Interviewer: How does a binder grip a sheet where greasy side chains lie among polar groups that need hydrogen-bonding partners? That is the problem posed by this site on a DUF503 domain-containing protein from a Gemmatimonadota bacterium.

The target is: MTAMVVTVSTWELSMPGSRSLKEKRAVLRSLKDRLGRMNVSVAESGLHDVRNRGRITVAFLAAHAAQADSILMSVDRLIAGARGAVVVDSSSERF

The starting minibinder, of 85 residues, is: SEEERARRFQEFLRETNPLWAEAAREYGEIDLDLLNPAGRRRIRRKKRRADRLGRRARTEEDLDEAIEAALEIFLDLMGKDPDRR

The predicted pose of the binder on its target:
Amino acid sequence: MTAMVVTVSTWELSMPGSRSLKEKRAVLRSLKDRLGRMNVSVAESGLHDVRNRGRITVAFLAAHAAQADSILMSVDRLIAGARGAVVVDSSSERF
Amino acid sequence: SEEERARRFQEFLRETNPLWAEAAREYGEIDLDLLNPAGRRRIRRKKRRADRLGRRARTEEDLDEAIEAALEIFLDLMGKDPDRR
């Protein structure tokens, strides 16, 4: 009946306390490490040359919509709670 | 029964969620081609196939094929789909 769900979601982050690309990479690496413990694939997907901004994309497969919603909510909560970063935009696509 | 096999397919998908985290750490990052129209079309096509196989599975071999189709999507998300060459 209901089919599996593939979700691809992107967050744009501001890191106002980061004064160098090194500080930005540390914030993003910590976030990626934490996301890597979840049932999702993650990558930095843009803004690599912008010192206080970053873009992260997450993708995952779920058995049904309710599971996809649960995983996305957990991911969103983790990203929203990241120290040193503020979410300034996000988007999600479901397949 | 088709209903029973569809239920087993969904259980398989639920059971693989912990393995995603381990695989993601080992295989690396998402293929960012997923963010362009061609990549999105590829994923939609594979999803339709996997869903059809899972819905219509009549034998254990059919169920195995549905599972393999779902794993192809998983590996594609990890950047390991051999068809992406």
């Amino acid at each position: 009946m209901t089919a599996m769900v593939v979700t691809v979601s992107t967050w744009e982050l501001s890191m106002p306390g980061s004064r160098s690309l090194k500080e930005k990479r540390a914030v993003l690496r910590s976030l990626k490490d934490r996301l890597g413990r979840m049932n999702v694939s993650v990558a930095e997907s843009g803004l690599h040359d912008v010192r206080n901004r970053g873009r992260i994309t997450v993708a995952f497969l779920a058995a049904h919509a309710a599971q996809a919603d649960s995983i996305l909510m957990s991911v969103d909560r983790l990203i929203a709670g990241a120290r040193g970063a503020v979410v300034v935009d996000s988007s999600s696509e479901r397949f | 029964s088709e209903e029973e096999r569809a239920r087993r397919f969904q259980e398989f998908l639920r059971e693989t969620n912990p393995l995603w985290a381990e695989a993601a750490r080992e295989y690396g990052e998402i293929d960012l081609d997923l963010l362009n129209p061609a990549g999105r079309r590829r994923i939609r096509r594979k999803k339709r196939r996997a869903d059809r196989l899972g819905r219509r599975a009549r034998t254990e071999e059919d169920l195995d094929e549905a599972i393999e189709a779902a794993l192809e999507i998983f590996l594609d998300l990890m950047g390991k789909d051999p068809d992406r060459r």

Designer: Every structure and binding effect here is computed, not measured. Each round makes substitutions in the working design, the best binder so far, and is judged against it.

Interviewer: What is the expected affinity change for p.Lys47Leu?

Designer: A large decrease. Lys47, in the binder's second helix, lies against target Met4 and Phe95 and hydrogen-bonds to the Met4 backbone. Leucine cannot make that bond, which may matter, but the variant has no reliable placement to inspect.

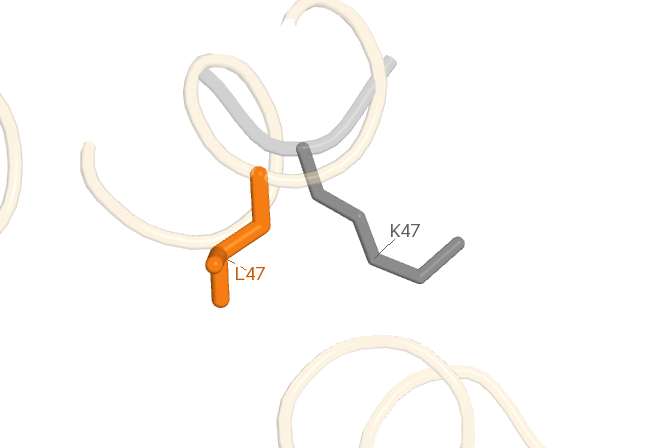
The p.Lys47Leu site, with the old side chain gray and the new one orange; target residues, blue in close-ups, are too distant to appear. The close-ups each come from a single predicted structure, whose polar contacts are dashed; the text goes by what most predictions agree on, which may be fewer bonds.

Interviewer: True or false: p.Leu19Arg with p.Trp20Gly strengthens binding.

Designer: False; predicted binding gets much weaker. In the binder's first helix, Leu19 has no lasting contact, while Trp20 rests on target Phe60 and Leu61. No trustworthy complex emerges, and the two substitutions' effects cannot be separated.

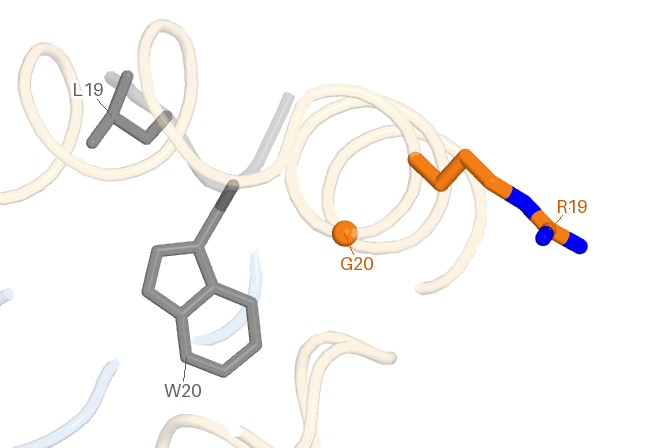
The p.Leu19Arg and p.Trp20Gly sites, with no target residue near enough to draw.

Interviewer: Is the variant with p.Phe9Leu and p.Ala24Glu a stronger binder?

Designer: No, it is predicted to be weaker. From the binder's first helix, Phe9 touches target Met4 and Ala24 touches target Ser41. Losing the ring or adding a charge could be costly, though the variant's position is too uncertain to tell.

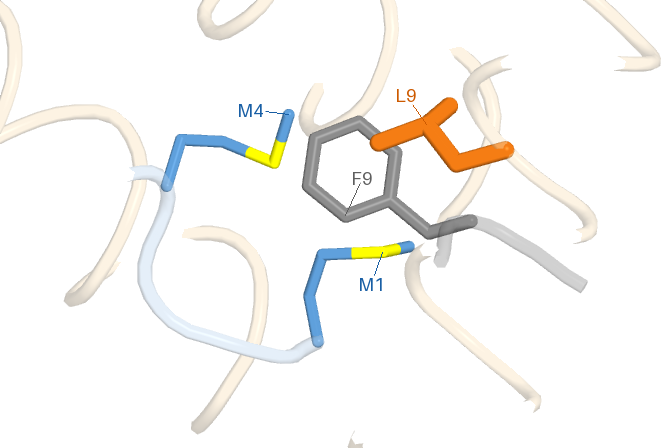
The p.Phe9Leu site with target Met1 and Met4.

Interviewer: Does p.Asp51Lys with p.Leu77Ser represent an improvement?

Designer: No, a large predicted regression, with no dependable pose. Binder Asp51, in the second helix, hydrogen-bonds to the target's Met4 backbone, and Leu77, in the third, covers target Val6. Lysine cannot accept that bond and serine offers little nonpolar surface, so either might be responsible.

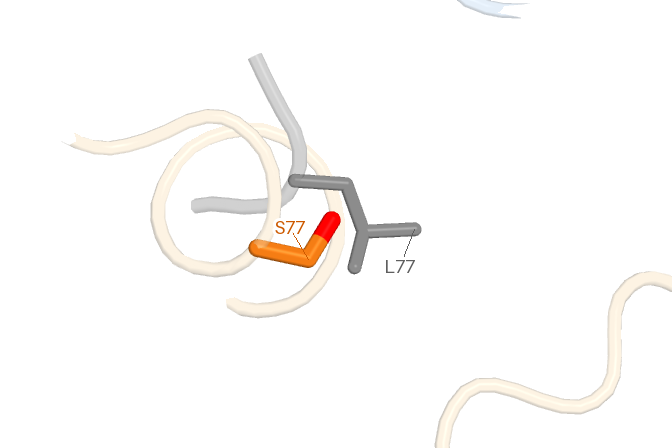
The p.Leu77Ser site, with no target residue within drawing range.

Interviewer: Is binding diminished by p.Ile30Arg with p.Asp51Asn?

Designer: Yes, the prediction falls sharply. Ile30, in a binder loop, nestles against target strand residues including Ala43, Thr57 and Ala59. A long, charged arginine plausibly fits badly there, whereas asparagine could keep the bond to target Met4. Without a credible complex, that remains inference.

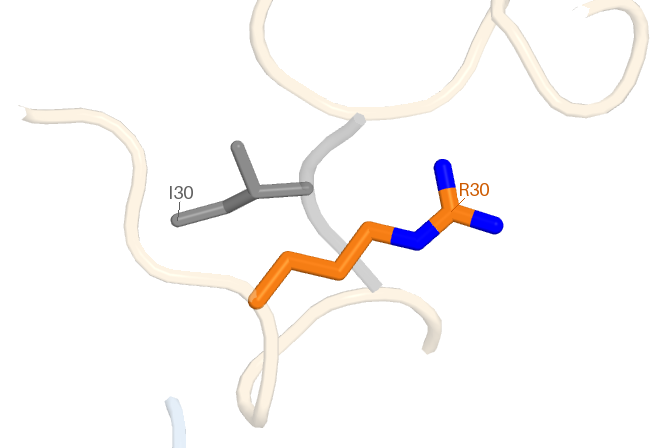
The p.Ile30Arg site, with no target residue close enough to show.

Interviewer: What affinity change is expected from p.Trp20Gly with p.Asp51Glu?

Designer: A large decrease. The binder gives up the ring that meets target Phe60 and Leu61, and lengthens the acid that reaches target Met4. Again the placement is unresolved, leaving the cause open and the starting design in place.

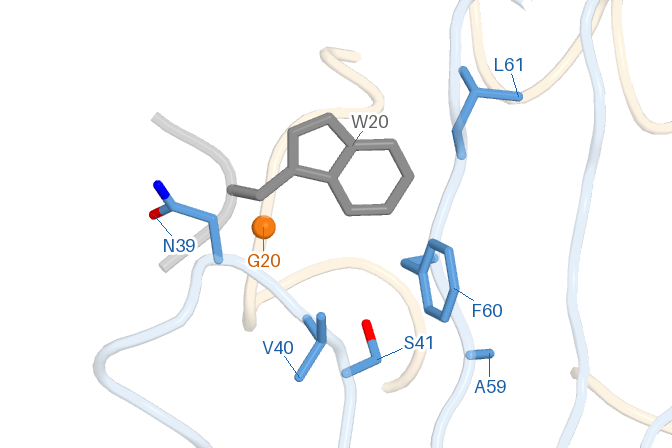
The p.Trp20Gly site with target Asn39 to Ser41 and Ala59 to Leu61.

Interviewer: True or false: p.Pro18Arg with p.Asp76Val strengthens binding.

Designer: True, predicted binding improves greatly, and this becomes the working design. Pro18, in the binder's first helix, only grazes target Asn39, whereas Arg18 hydrogen-bonds to it through its own backbone, perhaps using the amide hydrogen that proline lacks. Third-helix position 76 has no stable target contact before or after.

The binder also shifts. Its Phe12 meets target Met4, its Thr16 meets target Leu61, and its Arg14 backbone bonds to target Asn39, while its Arg25 releases target Gly36. Neither substitution can be credited alone.

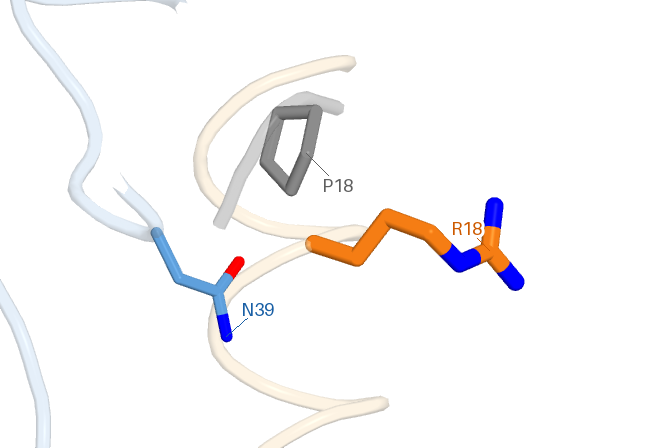
The p.Pro18Arg site with target Asn39.

Interviewer: Does p.Ile43Phe with p.Lys47Glu make a stronger binder than this new working design?

Designer: No, a weaker one in the prediction. In the binder's second helix, Phe43 keeps isoleucine's contact with target Phe95 and adds Val6. Glu47, however, loses target Phe95 and the bond to the Met4 backbone. An acid may suit this spot poorly, or the larger ring may disturb its neighbours.

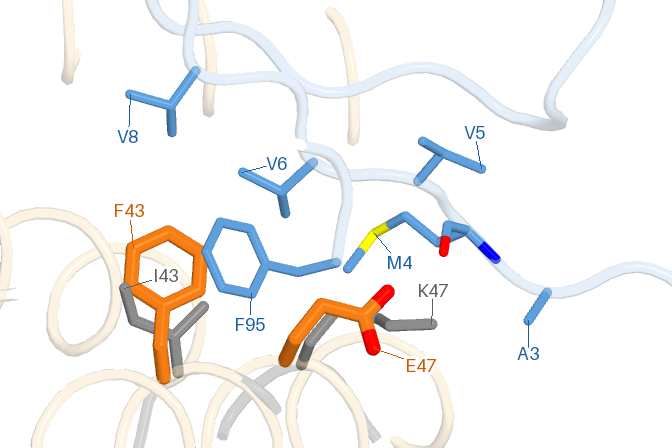
The p.Ile43Phe and p.Lys47Glu sites with target residues including Met4, Val6 and Phe95.

Interviewer: Is p.Lys47Val with p.Asp51Leu an improvement?

Designer: No; modelled binding is neither better nor worse, so the pair is not kept. Both positions lose their hydrogen bonds to the target's Met4 backbone, yet both still touch that residue, and the leucine adds target Ala3. Nonpolar packing may compensate, which suggests those bonds are replaceable.

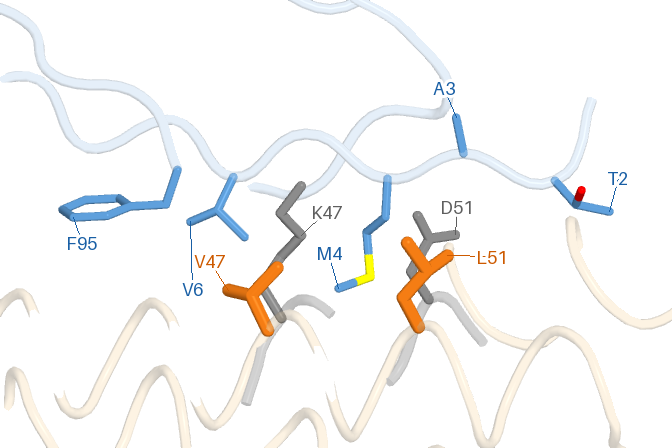
The p.Lys47Val and p.Asp51Leu sites with target residues including Ala3, Met4 and Phe95.

Interviewer: Is binding diminished by p.Asn17Leu with p.Arg40Ile?

Designer: Yes, severely, by the prediction. Asn17, in the binder's first helix, touches target Asn39, Phe60 and Leu61 and bonds to the Leu61 backbone; leucine merely leans on Leu61. In the second helix, replacing Arg40 keeps contact with target Phe95 but removes a salt bridge to target Glu93. Either polar loss could contribute.

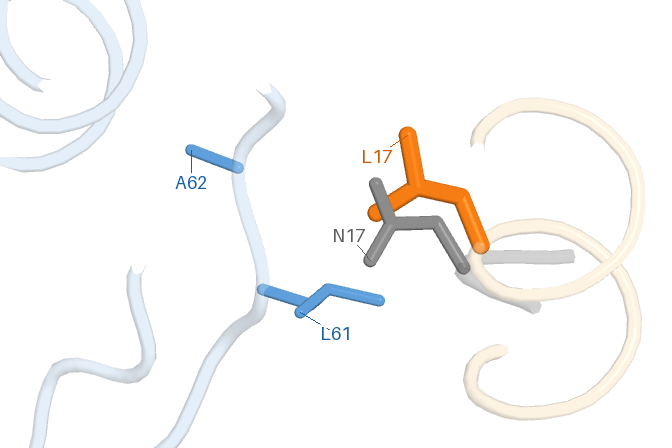
The p.Asn17Leu site with target Leu61 and Ala62.

Interviewer: What is the expected affinity change for p.Ala21Lys?

Designer: None to speak of. Ala21, in the binder's first helix, touches target Ser41. Lysine reaches further, bonding to the backbones of target Gly36 and Met38. The cost of ordering and partly dehydrating a flexible side chain may cancel the gain. Alanine stays.

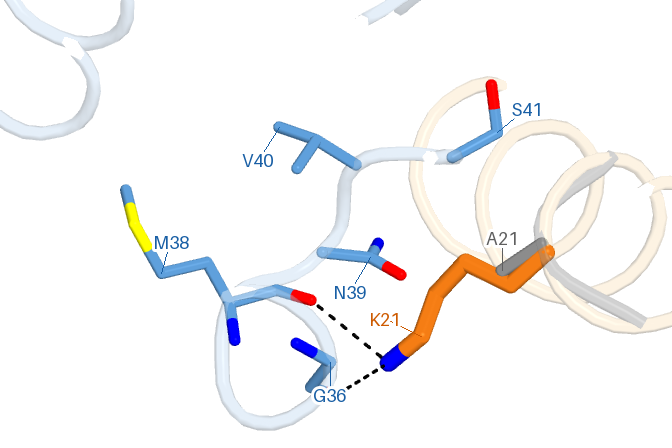
The p.Ala21Lys site with target Gly36 and Met38 to Ser41.

Interviewer: True or false: p.Arg18Pro with p.Ala70Leu strengthens binding.

Designer: False; computed binding gets far weaker. With proline back, binder positions 18 and 14 both lose their backbone bonds to target Asn39. In the third helix, Leu70 presses on target Met4 and Leu61, where alanine only skims Leu61. This fits a role for those bonds, although crowding by leucine is also possible.

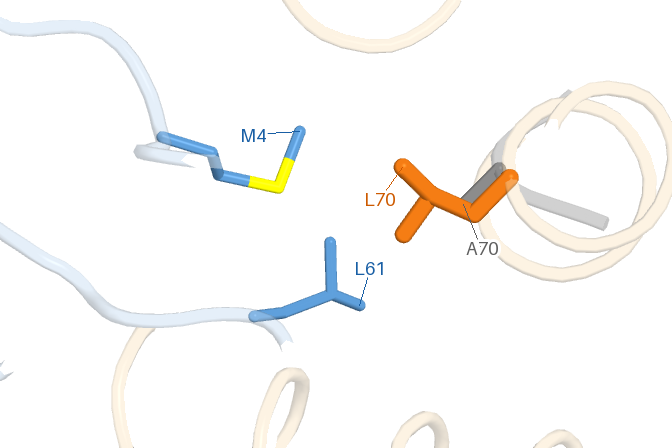
The p.Ala70Leu site with target Met4 and Leu61.

Interviewer: Is the variant with p.Gln10Lys and p.Asp51Asn a stronger binder?

Designer: No, it is predicted to be equivalent, and is set aside. Gln10, in the binder's first helix, hardly reaches target Ala63 and Gln67, and lysine finds no regular partner. Binder Asn51 preserves the bond to the target's Met4 backbone, so a negative charge seems unnecessary there.

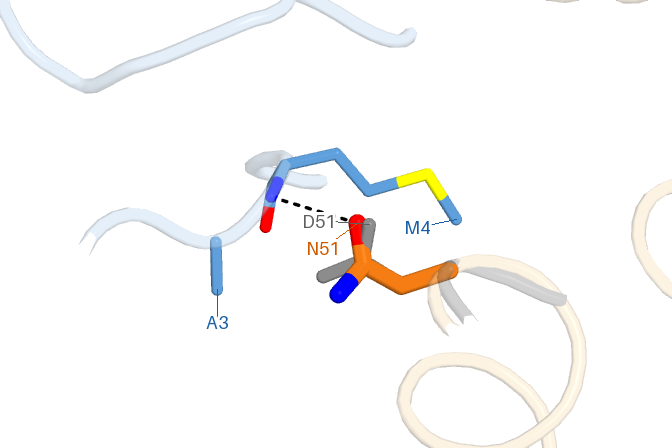
The p.Asp51Asn site with target Ala3 and Met4.

Interviewer: Does p.Arg55Ser represent an improvement?

Designer: No; predicted binding is about the same, and arginine stays. The binder's Arg55, in the second helix, bonds to the backbones of target Thr2 and Ala63. Serine holds neither, so those bonds apparently add little.

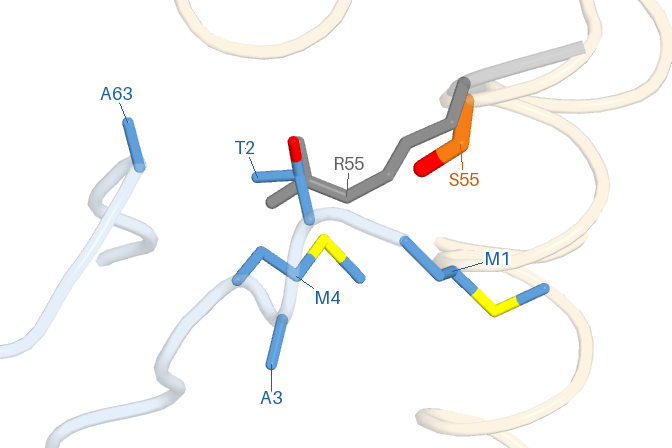
The p.Arg55Ser site with target Met1 to Met4 and Ala63.

Interviewer: Is binding diminished in the p.Leu32Thr variant?

Designer: No, it is expected to hold about level. Leu32, in the binder's loop, sits on target Thr10 and Ser45. Threonine meets target Thr57 instead, while binder Leu35 picks up target Val8 and Phe95. The loop seems able to trade contacts, and the working design is unchanged.

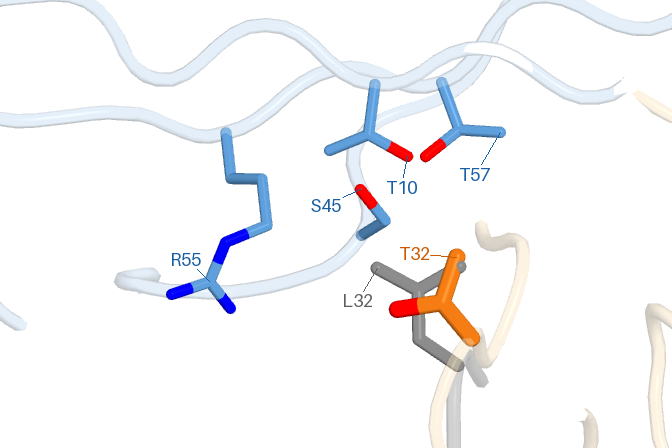
The p.Leu32Thr site with the target's Thr10, Ser45, Arg55 and Thr57.

Interviewer: What affinity change is expected from p.Trp20Gly alone?

Designer: An increase, and it joins the working design. Tryptophan covers target Val6, Ala59, Phe60 and Leu61. Without it, the backbones of binder Gly20 and Ala21 hydrogen-bond to target Ser41, and binder Gln10 bonds to target Gln67. Removing the bulky ring probably lets the first helix settle closer.

Both earlier variants with this glycine carry a second substitution and lack binder Arg18 and Val76. Either difference could explain their poor showing.

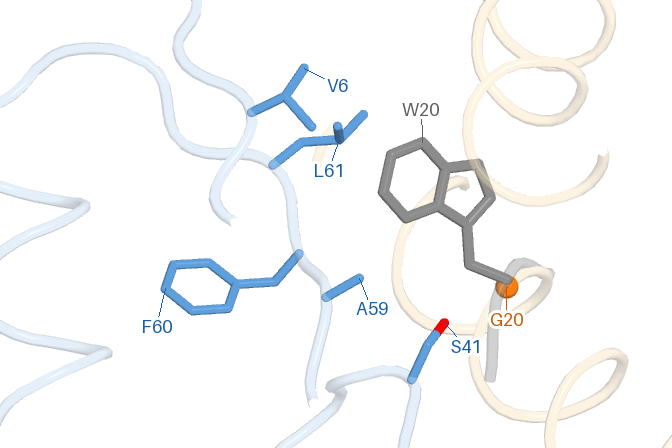
The p.Trp20Gly site with target Val6, Ser41 and Ala59 to Leu61.

Interviewer: True or false: p.Ala24Leu with p.Glu29Asp strengthens binding.

Designer: False; modelled binding gets weaker. Binder Leu24 touches target Ser41 just as alanine does. In the loop, the shorter Asp29 loses glutamate's hydrogen bond to target His48, and elsewhere binder Phe74 leaves target Phe60. Either the added bulk or the shortened acid may be to blame.

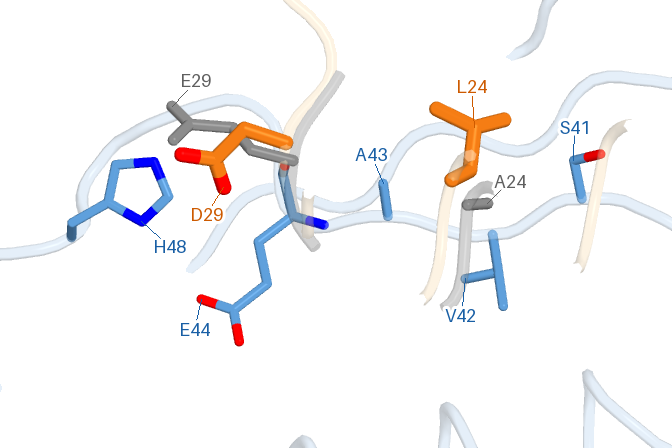
The p.Ala24Leu and p.Glu29Asp sites with target Ser41 to Glu44 and His48.

Interviewer: Is the p.Glu29Leu variant a stronger binder?

Designer: No, equivalent in the prediction, so glutamate stays. Leucine gives up the bond to target His48 and lies against target Glu44. That bond looks dispensable, which casts some suspicion on binder Leu24 in the previous round.

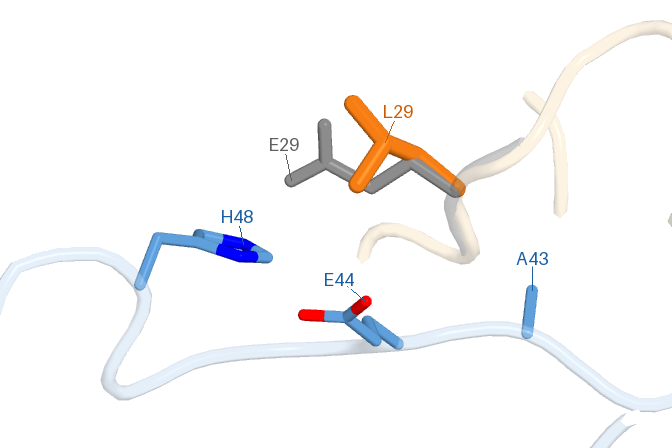
The p.Glu29Leu site with target Ala43, Glu44 and His48.

Interviewer: Does p.Arg55Ile with p.Ile73Tyr improve binding?

Designer: No, it is a large predicted regression. Binder position 55 loses its contact with target Met1. In the third helix, Ile73 rests on target Val6, but tyrosine reaches target Val8, Glu93 and Phe95 instead. The binder shifts, losing first-helix contacts with target Met4, Ala62 and Gln67. Since position 55 tolerates serine, the large tyrosine is the likelier cause, though it is not isolated.

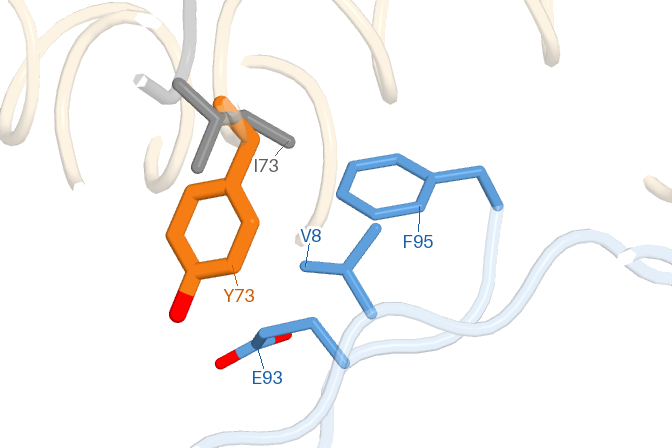
The p.Ile73Tyr site with target Val8, Glu93 and Phe95.

Interviewer: Which design ranks highest overall?

Designer: The one carrying p.Pro18Arg, p.Trp20Gly and p.Asp76Val. It is predicted to bind far better than the start, with a confidently modelled interface.

Its sequence is: SEEERARRFQEFLRETNRLGAEAAREYGEIDLDLLNPAGRRRIRRKKRRADRLGRRARTEEDLDEAIEAALEIFLVLMGKDPDRR

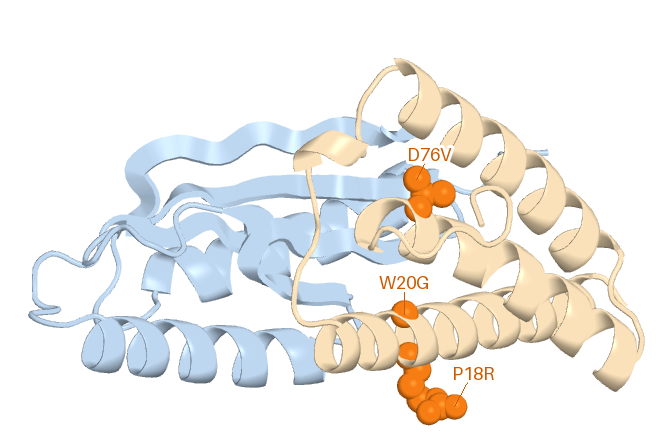
The whole final complex, with the target pale blue, the binder pale orange and side chains that differ from the start as orange spheres.

Interviewer: So what does this target want from a binder?

Designer: The predictions favor nonpolar cover across the sheet and its adjoining loops. Binder Phe9, Phe12 and Leu13 gather around target Met4, binder Ile30 sits on target Ala43 and Thr57, and binder Ile43 meets target Phe95. The third helix lays Ile73, Phe74 and Leu77 on target Val6, Phe60 and Val8, respectively.

They also favor a first helix whose backbone can bond to target Asn39 and Ser41, with glycine at binder position 20 once Arg18 and Val76 are present. Binder Asn17 and Arg40 look worth keeping as polar partners for target Leu61 and Glu93. Binder positions 47 and 51 can meet target Met4 with hydrogen bonds or as a nonpolar pair, while 21, 29, 32 and 55 each tolerate a quite different side chain.

The predictions disfavor leucine alone at binder position 47. With less certainty, because these come from paired substitutions, they discourage proline at 18, charge at 30, an acid at 47, serine at 77 and extra bulk at 24, 70 or 73.